Biochemist: The target is a bromodomain-containing protein from Bilateria, with this sequence: MYSSYEYSYPHSKEQQPIDPEQLFMTLKNILQQVKSHAAAWPFQKPVDKCEAPDYYDHIKFPMDLKSMQDRLKNRYYVHKRIFTADMTRIFSNCRAYNDPDTEYYKCANTLEKFLHQKLKEFKLLD

The starting minibinder is: MSPEEAELEREVRERVREVVARVKEAARTMTISEVQEEIVRAALLAEEARLAGDEVNEKGYLAEEDAYIRVYRVMRRSGRGGSADLARLLQ

Computed backbone of the complex, before any changes:
Amino acid sequence: MYSSYEYSYPHSKEQQPIDPEQLFMTLKNILQQVKSHAAAWPFQKPVDKCEAPDYYDHIKFPMDLKSMQDRLKNRYYVHKRIFTADMTRIFSNCRAYNDPDTEYYKCANTLEKFLHQKLKEFKLLD
Amino acid sequence: MSPEEAELEREVRERVREVVARVKEAARTMTISEVQEEIVRAALLAEEARLAGDEVNEKGYLAEEDAYIRVYRVMRRSGRGGSADLARLLQ
């Protein structure tokens, strides 16, 4: 069992370690808000082959909000860029498969703007 | 499909095959902690390649990440050394 005790380590003005538990709780909060957004409905679960029979012929690395929730639960997101990369994968897959005039494409753009606002709000940009 | 798209798809497929084989061999001697490190590394390299427009490397690192995640899930389910499930995965 790891004992908790205070110790000194160098702090630079340019660097501050992110507490792993604080990162987890922040990403959990952001993911919950993204999943609750009105534009999130196309991305809640893996694409159904019945609705898009050729989808997995074109998209070899699918991602969706349910899969991200499972990754979060398994503590996979130990770095903010891994989380944002998975989220960006959802949107780029959508834009690669669907024409720009579709509702799916517009949802991806809307939700990506929302994500960017949340990342800024929680100081996870850069 | 254009000839350029077909060639790129072939290159990606070949890279993915090579990466998966390499991960299977490497995983035989890795700890769960080392596997976690490789997952993070592959994920970050995939994003760097995506930003650079390097599809072959991007897809290669995504395949590597996916392969190590599969190893990690088996190791975690059985603790360190879920031998039968891991051997099946790595064959």
């Amino acid at each position: 069992m790891y004992s908790s005790y205070e110790y000194s380590y160098p702090h630079s003005k340019e660097q501050q370690p992110i507490d792993p538990e604080q990162l987890f709780m922040t990403l959990k909060n952001i993911l919950q808000q993204v999943k609750s957004h009105a534009a999130a409905w196309p991305f809640q679960k893996p694409v159904d082959k019945c609705e898009a029979p050729d989808y997995y012929d074109h998209i070899k690395f699918p991602m969706d909000l349910k899969s991200m929730q499972d990754r979060l639960k398994n503590r996979y997101y130990v770095h903010k860029r891994i989380f944002t990369a998975d989220m960006t994968r959802i949107f780029s897959n959508c834009r690669a498969y669907n024409d720009p005039d579709t509702e799916y494409y517009k949802c991806a753009n809307t939700l990506e703007k929302f994500l960017h606002q949340k990342l800024k709000e929680f100081k996870l940009l850069d | 499909m254009s000839p350029e798209e077909a060639e790129l798809e072939r290159e990606v497929r070949e890279r993915v095959r090579e990466v998966v084989a390499r991960v299977k061999e490497a995983a035989r001697t890795m700890t769960i902690s080392e596997v976690q490190e490789e997952i993070v590394r592959a994920a970050l390299l995939a994003e760097e390649a995506r930003l650079a427009g390097d599809e072959v490397n991007e897809k290669g690192y995504l395949a590597e990440e996916d392969a190590y995640i599969r190893v990690y899930r088996v190791m975690r389910r059985s603790g360190r050394g879920g031998s039968a499930d891991l051997a099946r995965l790595l064959q």

Structural biologist: All structures and outcomes here come from computational prediction, with nothing measured at the bench.

Biochemist: What does the first round's swap, A84P in binder helix 4, do?

Structural biologist: Predicted binding is about the same, so the start remains the running best. Neither alanine nor proline keeps contact with the target here.

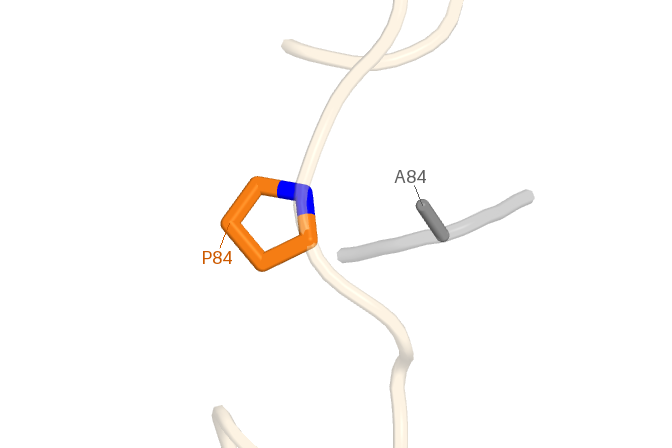
A84P, with the old binder overlaid on the new pose, the old side chain gray and the new orange; target residues, blue in close-ups, are too distant to appear. In every panel, a dashed line is a polar contact in that particular model; the text follows the consensus of the predictions, so the two can differ.

Biochemist: And L62F, in helix 3?

Structural biologist: That is expected to be a much weaker binder. Leucine rests against target F61 and R89, whereas the variant cannot be placed reliably. The rigid ring may fit that space poorly.

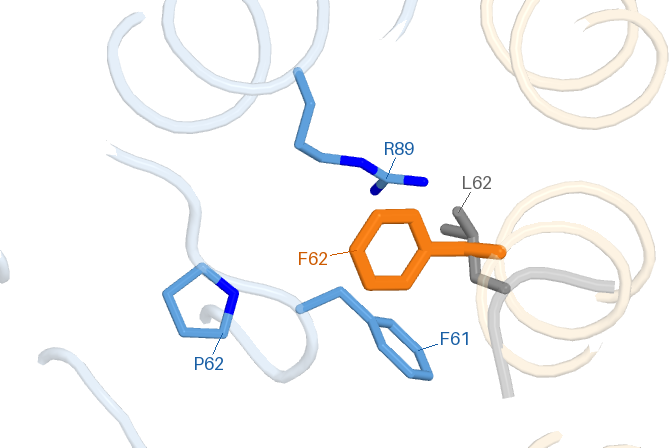
L62F with target F61, P62 and R89.

Biochemist: What about L62W?

Structural biologist: Again, a much weaker binder is expected. No dependable pose replaces leucine's packing against target F61 and R89. Tryptophan is larger still, consistent with limited room.

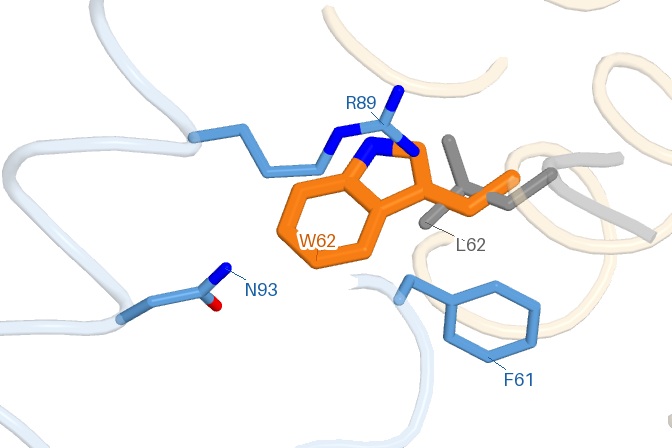
L62W with target F61, R89 and N93.

Biochemist: How does R50L, in helix 2, fare?

Structural biologist: It is expected to be a far weaker binder. Arginine only grazes target T88, yet with leucine the binder's placement becomes uncertain. So faint a contact doesn't explain the loss.

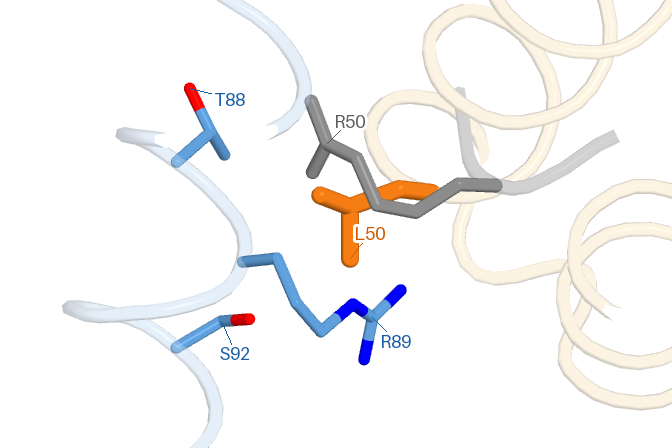
R50L with target T88, R89 and S92.

Biochemist: And E48D, on the same helix?

Structural biologist: This is expected to be a stronger binder, and it becomes the running best. Glutamate has no lasting target contact, but aspartate forms a salt bridge with target R81. Both are negative, so the shorter side chain probably positions the charge better.

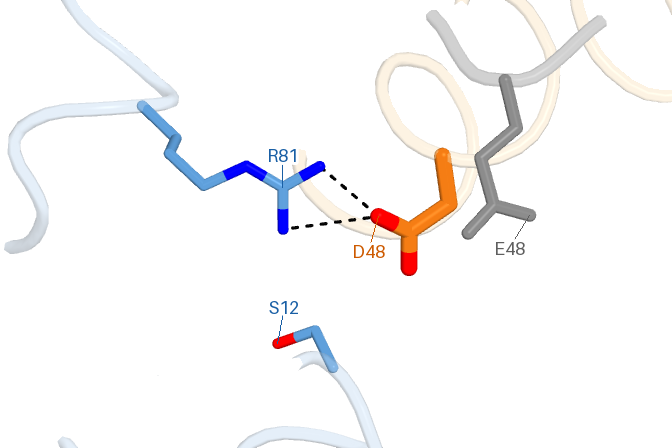
E48D with target S12 and R81.

Biochemist: What does adding V16M, in helix 1, do?

Structural biologist: Expected binding hardly changes, so the swap is left behind. Methionine reaches target F61, where valine has no consistent contact, but an extra contact need not bring a benefit.

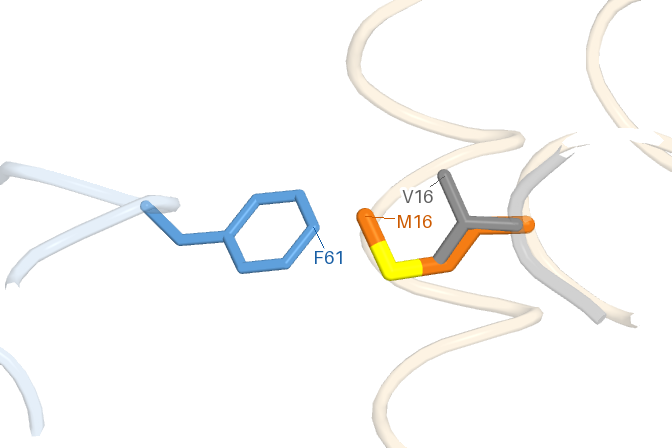
V16M with target F61.

Biochemist: How about E65A, in helix 3?

Structural biologist: Expect a much weaker binder. Glutamate makes a salt bridge with target R71 and a hydrogen bond to target Y76. Alanine can do neither, and no convincing pose emerges. Those bonds seem to outweigh any repulsion from nearby target D86.

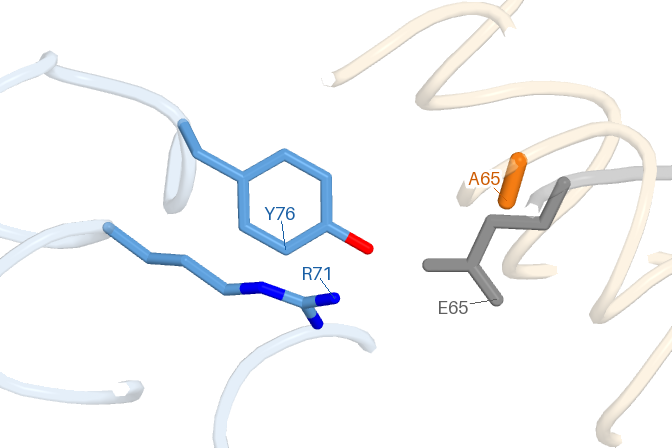
E65A with target R71 and Y76.

Biochemist: What happens with D48Y?

Structural biologist: The variant is expected to be a far weaker binder. Uncharged tyrosine cannot reproduce aspartate's salt bridge with target R81, which may be why the modelled complex becomes unreliable.

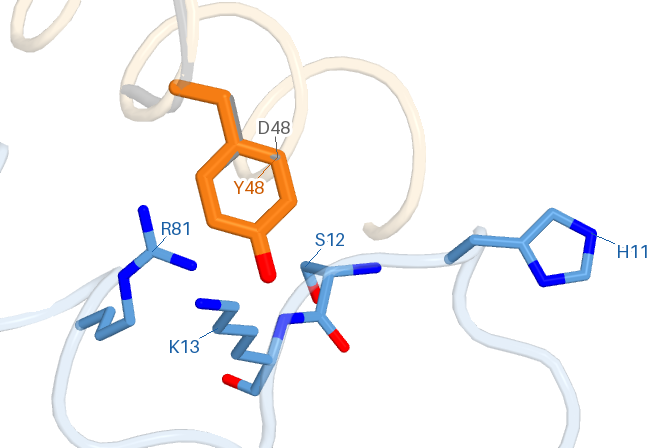
D48Y overlaid on the earlier design's pose, with target H11, S12, K13 and R81.

Biochemist: And R50S?

Structural biologist: A much weaker binder is expected here too. Arginine's glancing contact with target T88 gives way to an uncertain pose. Neither greasy leucine nor small, polar serine substitutes, so arginine's charge or length may matter, though the contacts don't show how.

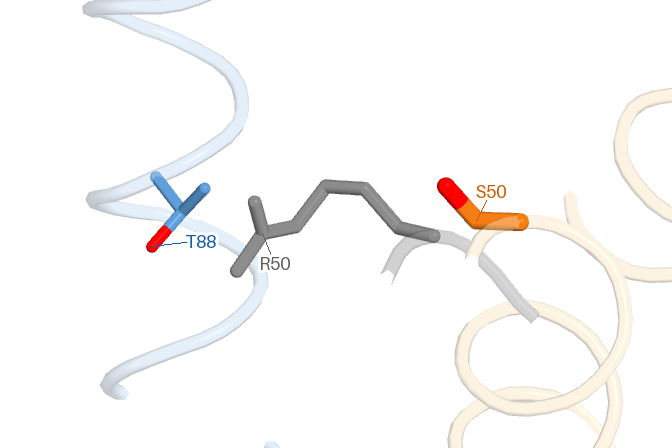
R50S with target T88.

Biochemist: What does K59P do in helix 3?

Structural biologist: It is expected to make a weaker binder. Proline still meets target F61, as lysine does, but the binder shifts and its L44 loses contact with target H79. Proline's constrained backbone may disturb the helix.

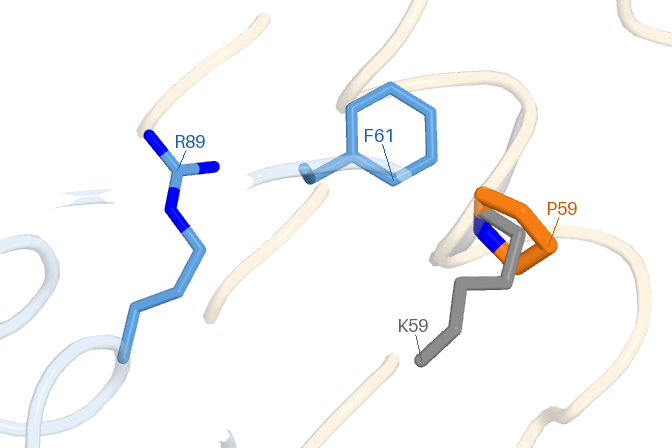
K59P with target F61 and R89.

Biochemist: How does the round with E47L, in helix 2, go?

Structural biologist: The expectation is a much weaker binder. Glutamate lies against target A85, while the leucine variant has no trustworthy placement. A negative side chain may suit this arginine-rich surface, but no salt bridge appears to confirm that.

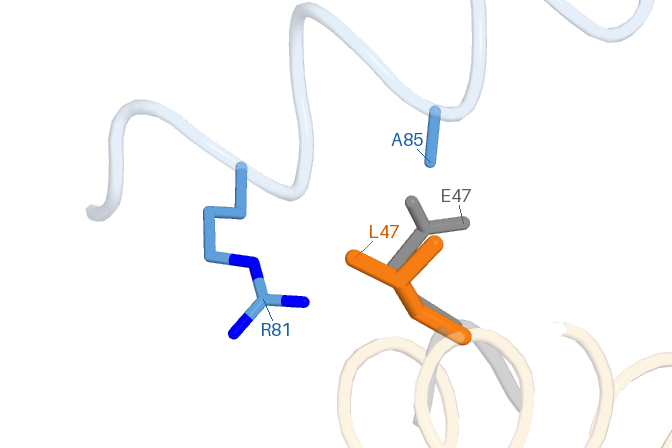
E47L with target R81 and A85.

Biochemist: And Y72L, in helix 3?

Structural biologist: That is expected to be a stronger binder, so Y72L joins E48D in the running best. Neither tyrosine nor leucine steadily touches the target, leaving the gain unexplained by contacts.

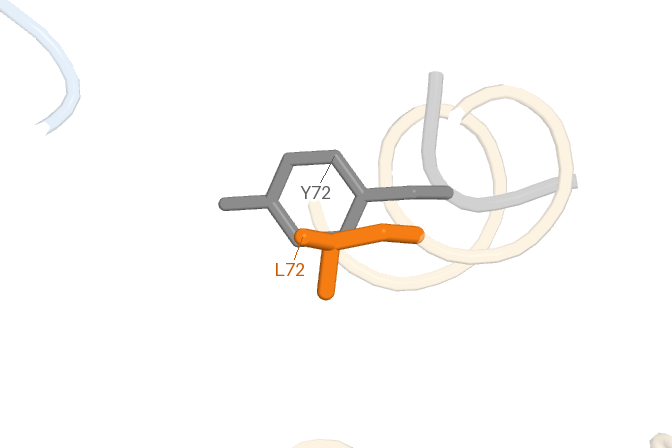
Y72L, with no target residue near enough to draw.

Biochemist: What does D48Y do with Y72L in place?

Structural biologist: It is still expected to give a far weaker binder. This time tyrosine leans on target R81 in a shifted pose, but that packing apparently cannot replace aspartate's salt bridge.

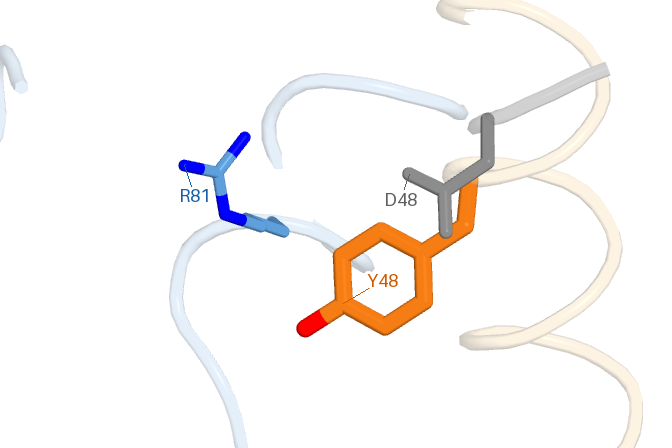
D48Y with target R81.

Biochemist: What about the binder's Y61H, in helix 3?

Structural biologist: It is expected to be about as strong a binder, and the running best stands. The pose moves, but neither ring holds a contact with the target.

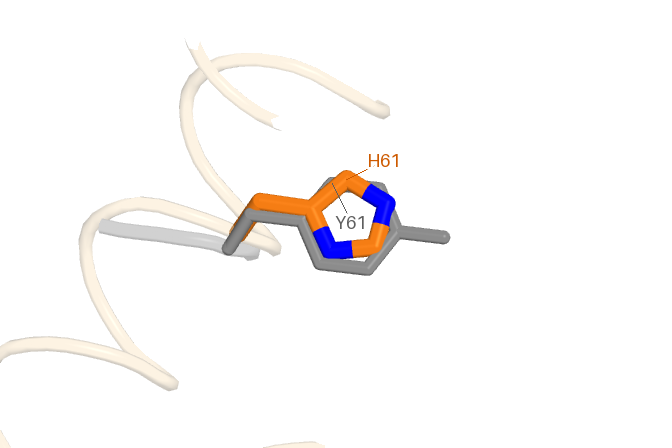
Y61H, with no target residue close enough to show.

Biochemist: And A63Q, along the same helix?

Structural biologist: A weaker binder is expected. Both alanine and glutamine touch target F61, but the pose changes, perhaps to accommodate the longer, polar side chain.

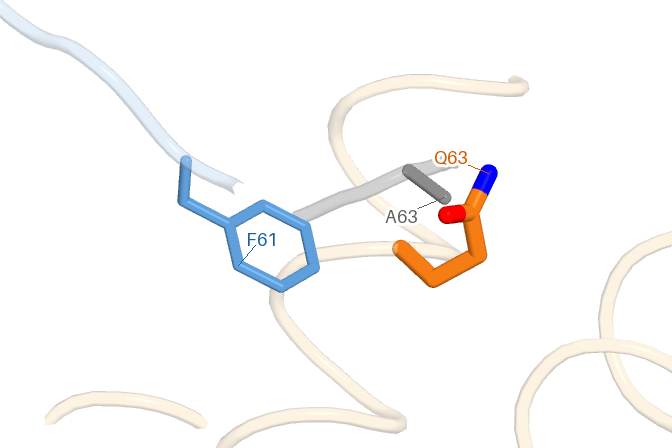
A63Q with target F61.

Biochemist: How does L62V fare?

Structural biologist: It is expected to be a much weaker binder. Leucine sits against target F61 in the running best, while valine leaves the pose in doubt. With a smaller residue and two larger ones all disfavored, the site seems to need leucine's particular shape and reach.

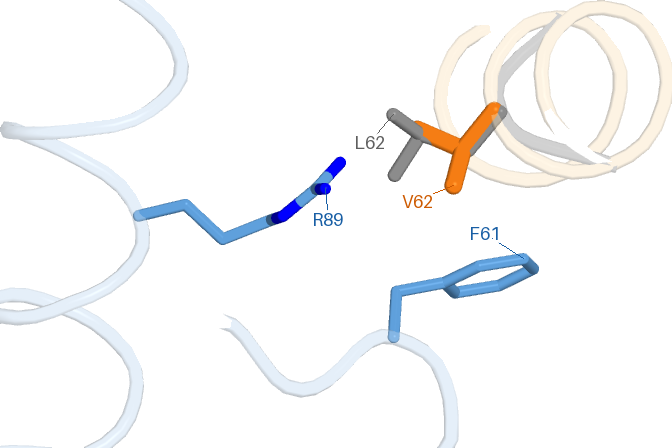
L62V overlaid on the earlier design's pose, with target F61 and R89.

Biochemist: What about I39A, in helix 2?

Structural biologist: This is expected to be a stronger binder, and it becomes the running best. Isoleucine rests against target Y76; alanine keeps that contact and adds a hydrogen bond to it through the binder's backbone. As the pose shifts, binder Q36 and V40 also meet target Y76, and Q36 hydrogen-bonds to the backbone of target R75, while binder E47 leaves target A85. Trimming the side chain plausibly lets the helix settle closer.

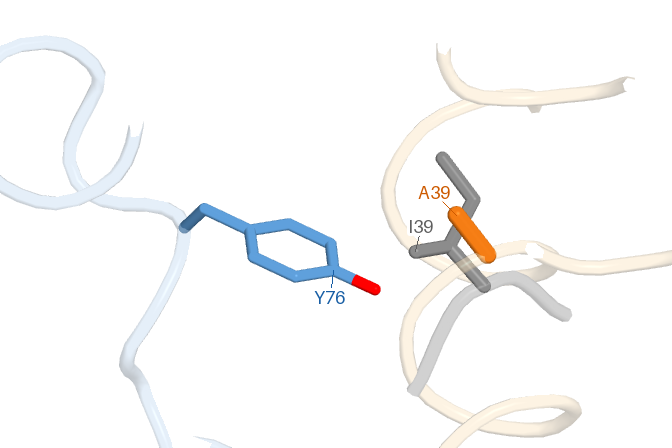
I39A with target Y76.

Biochemist: Which design comes out best overall?

Structural biologist: The one carrying I39A, E48D and Y72L, which is expected to be a much stronger binder than the start and has a confidently predicted interface. Its sequence is: MSPEEAELEREVRERVREVVARVKEAARTMTISEVQEEAVRAALLAEDARLAGDEVNEKGYLAEEDAYIRVLRVMRRSGRGGSADLARLLQ

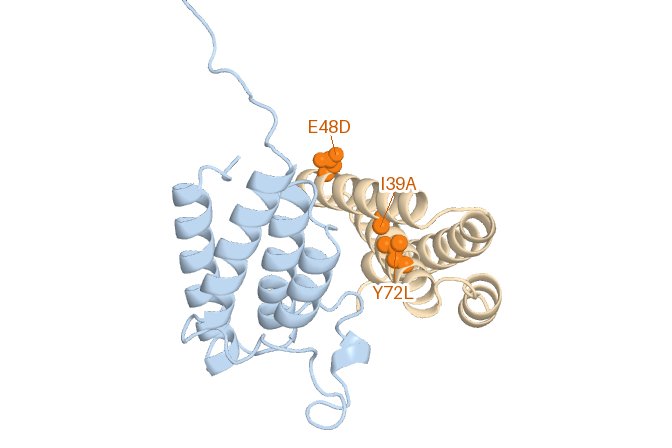
The final complex, with the target pale blue, the binder pale orange and the side chains changed by I39A, E48D and Y72L as orange spheres.

Biochemist: So what does this target want from a binder?

Structural biologist: The predictions favor two helices with closely fitted side chains. On binder helix 2, a small A39 suits target Y76, with Q36 alongside bonding to the backbone of target R75. The binder's nonpolar V40, A43 and L44 gather around target I82, and its short, acidic D48 pairs with target R81.

On helix 3, binder K59, L62 and A63 cover target F61, with leucine preferred at 62 and alanine over glutamine at 63. The binder's acidic E65 engages target R71 and Y76, while its I69 and R76 lie against target Y76 and N74, respectively.

The predictions also favor the binder's E47, R50 and L72, though none holds a steady target contact in the final complex. They argue against aromatic rings or valine at binder position 62, proline at 59, and giving up the negative charge at 48 or 65.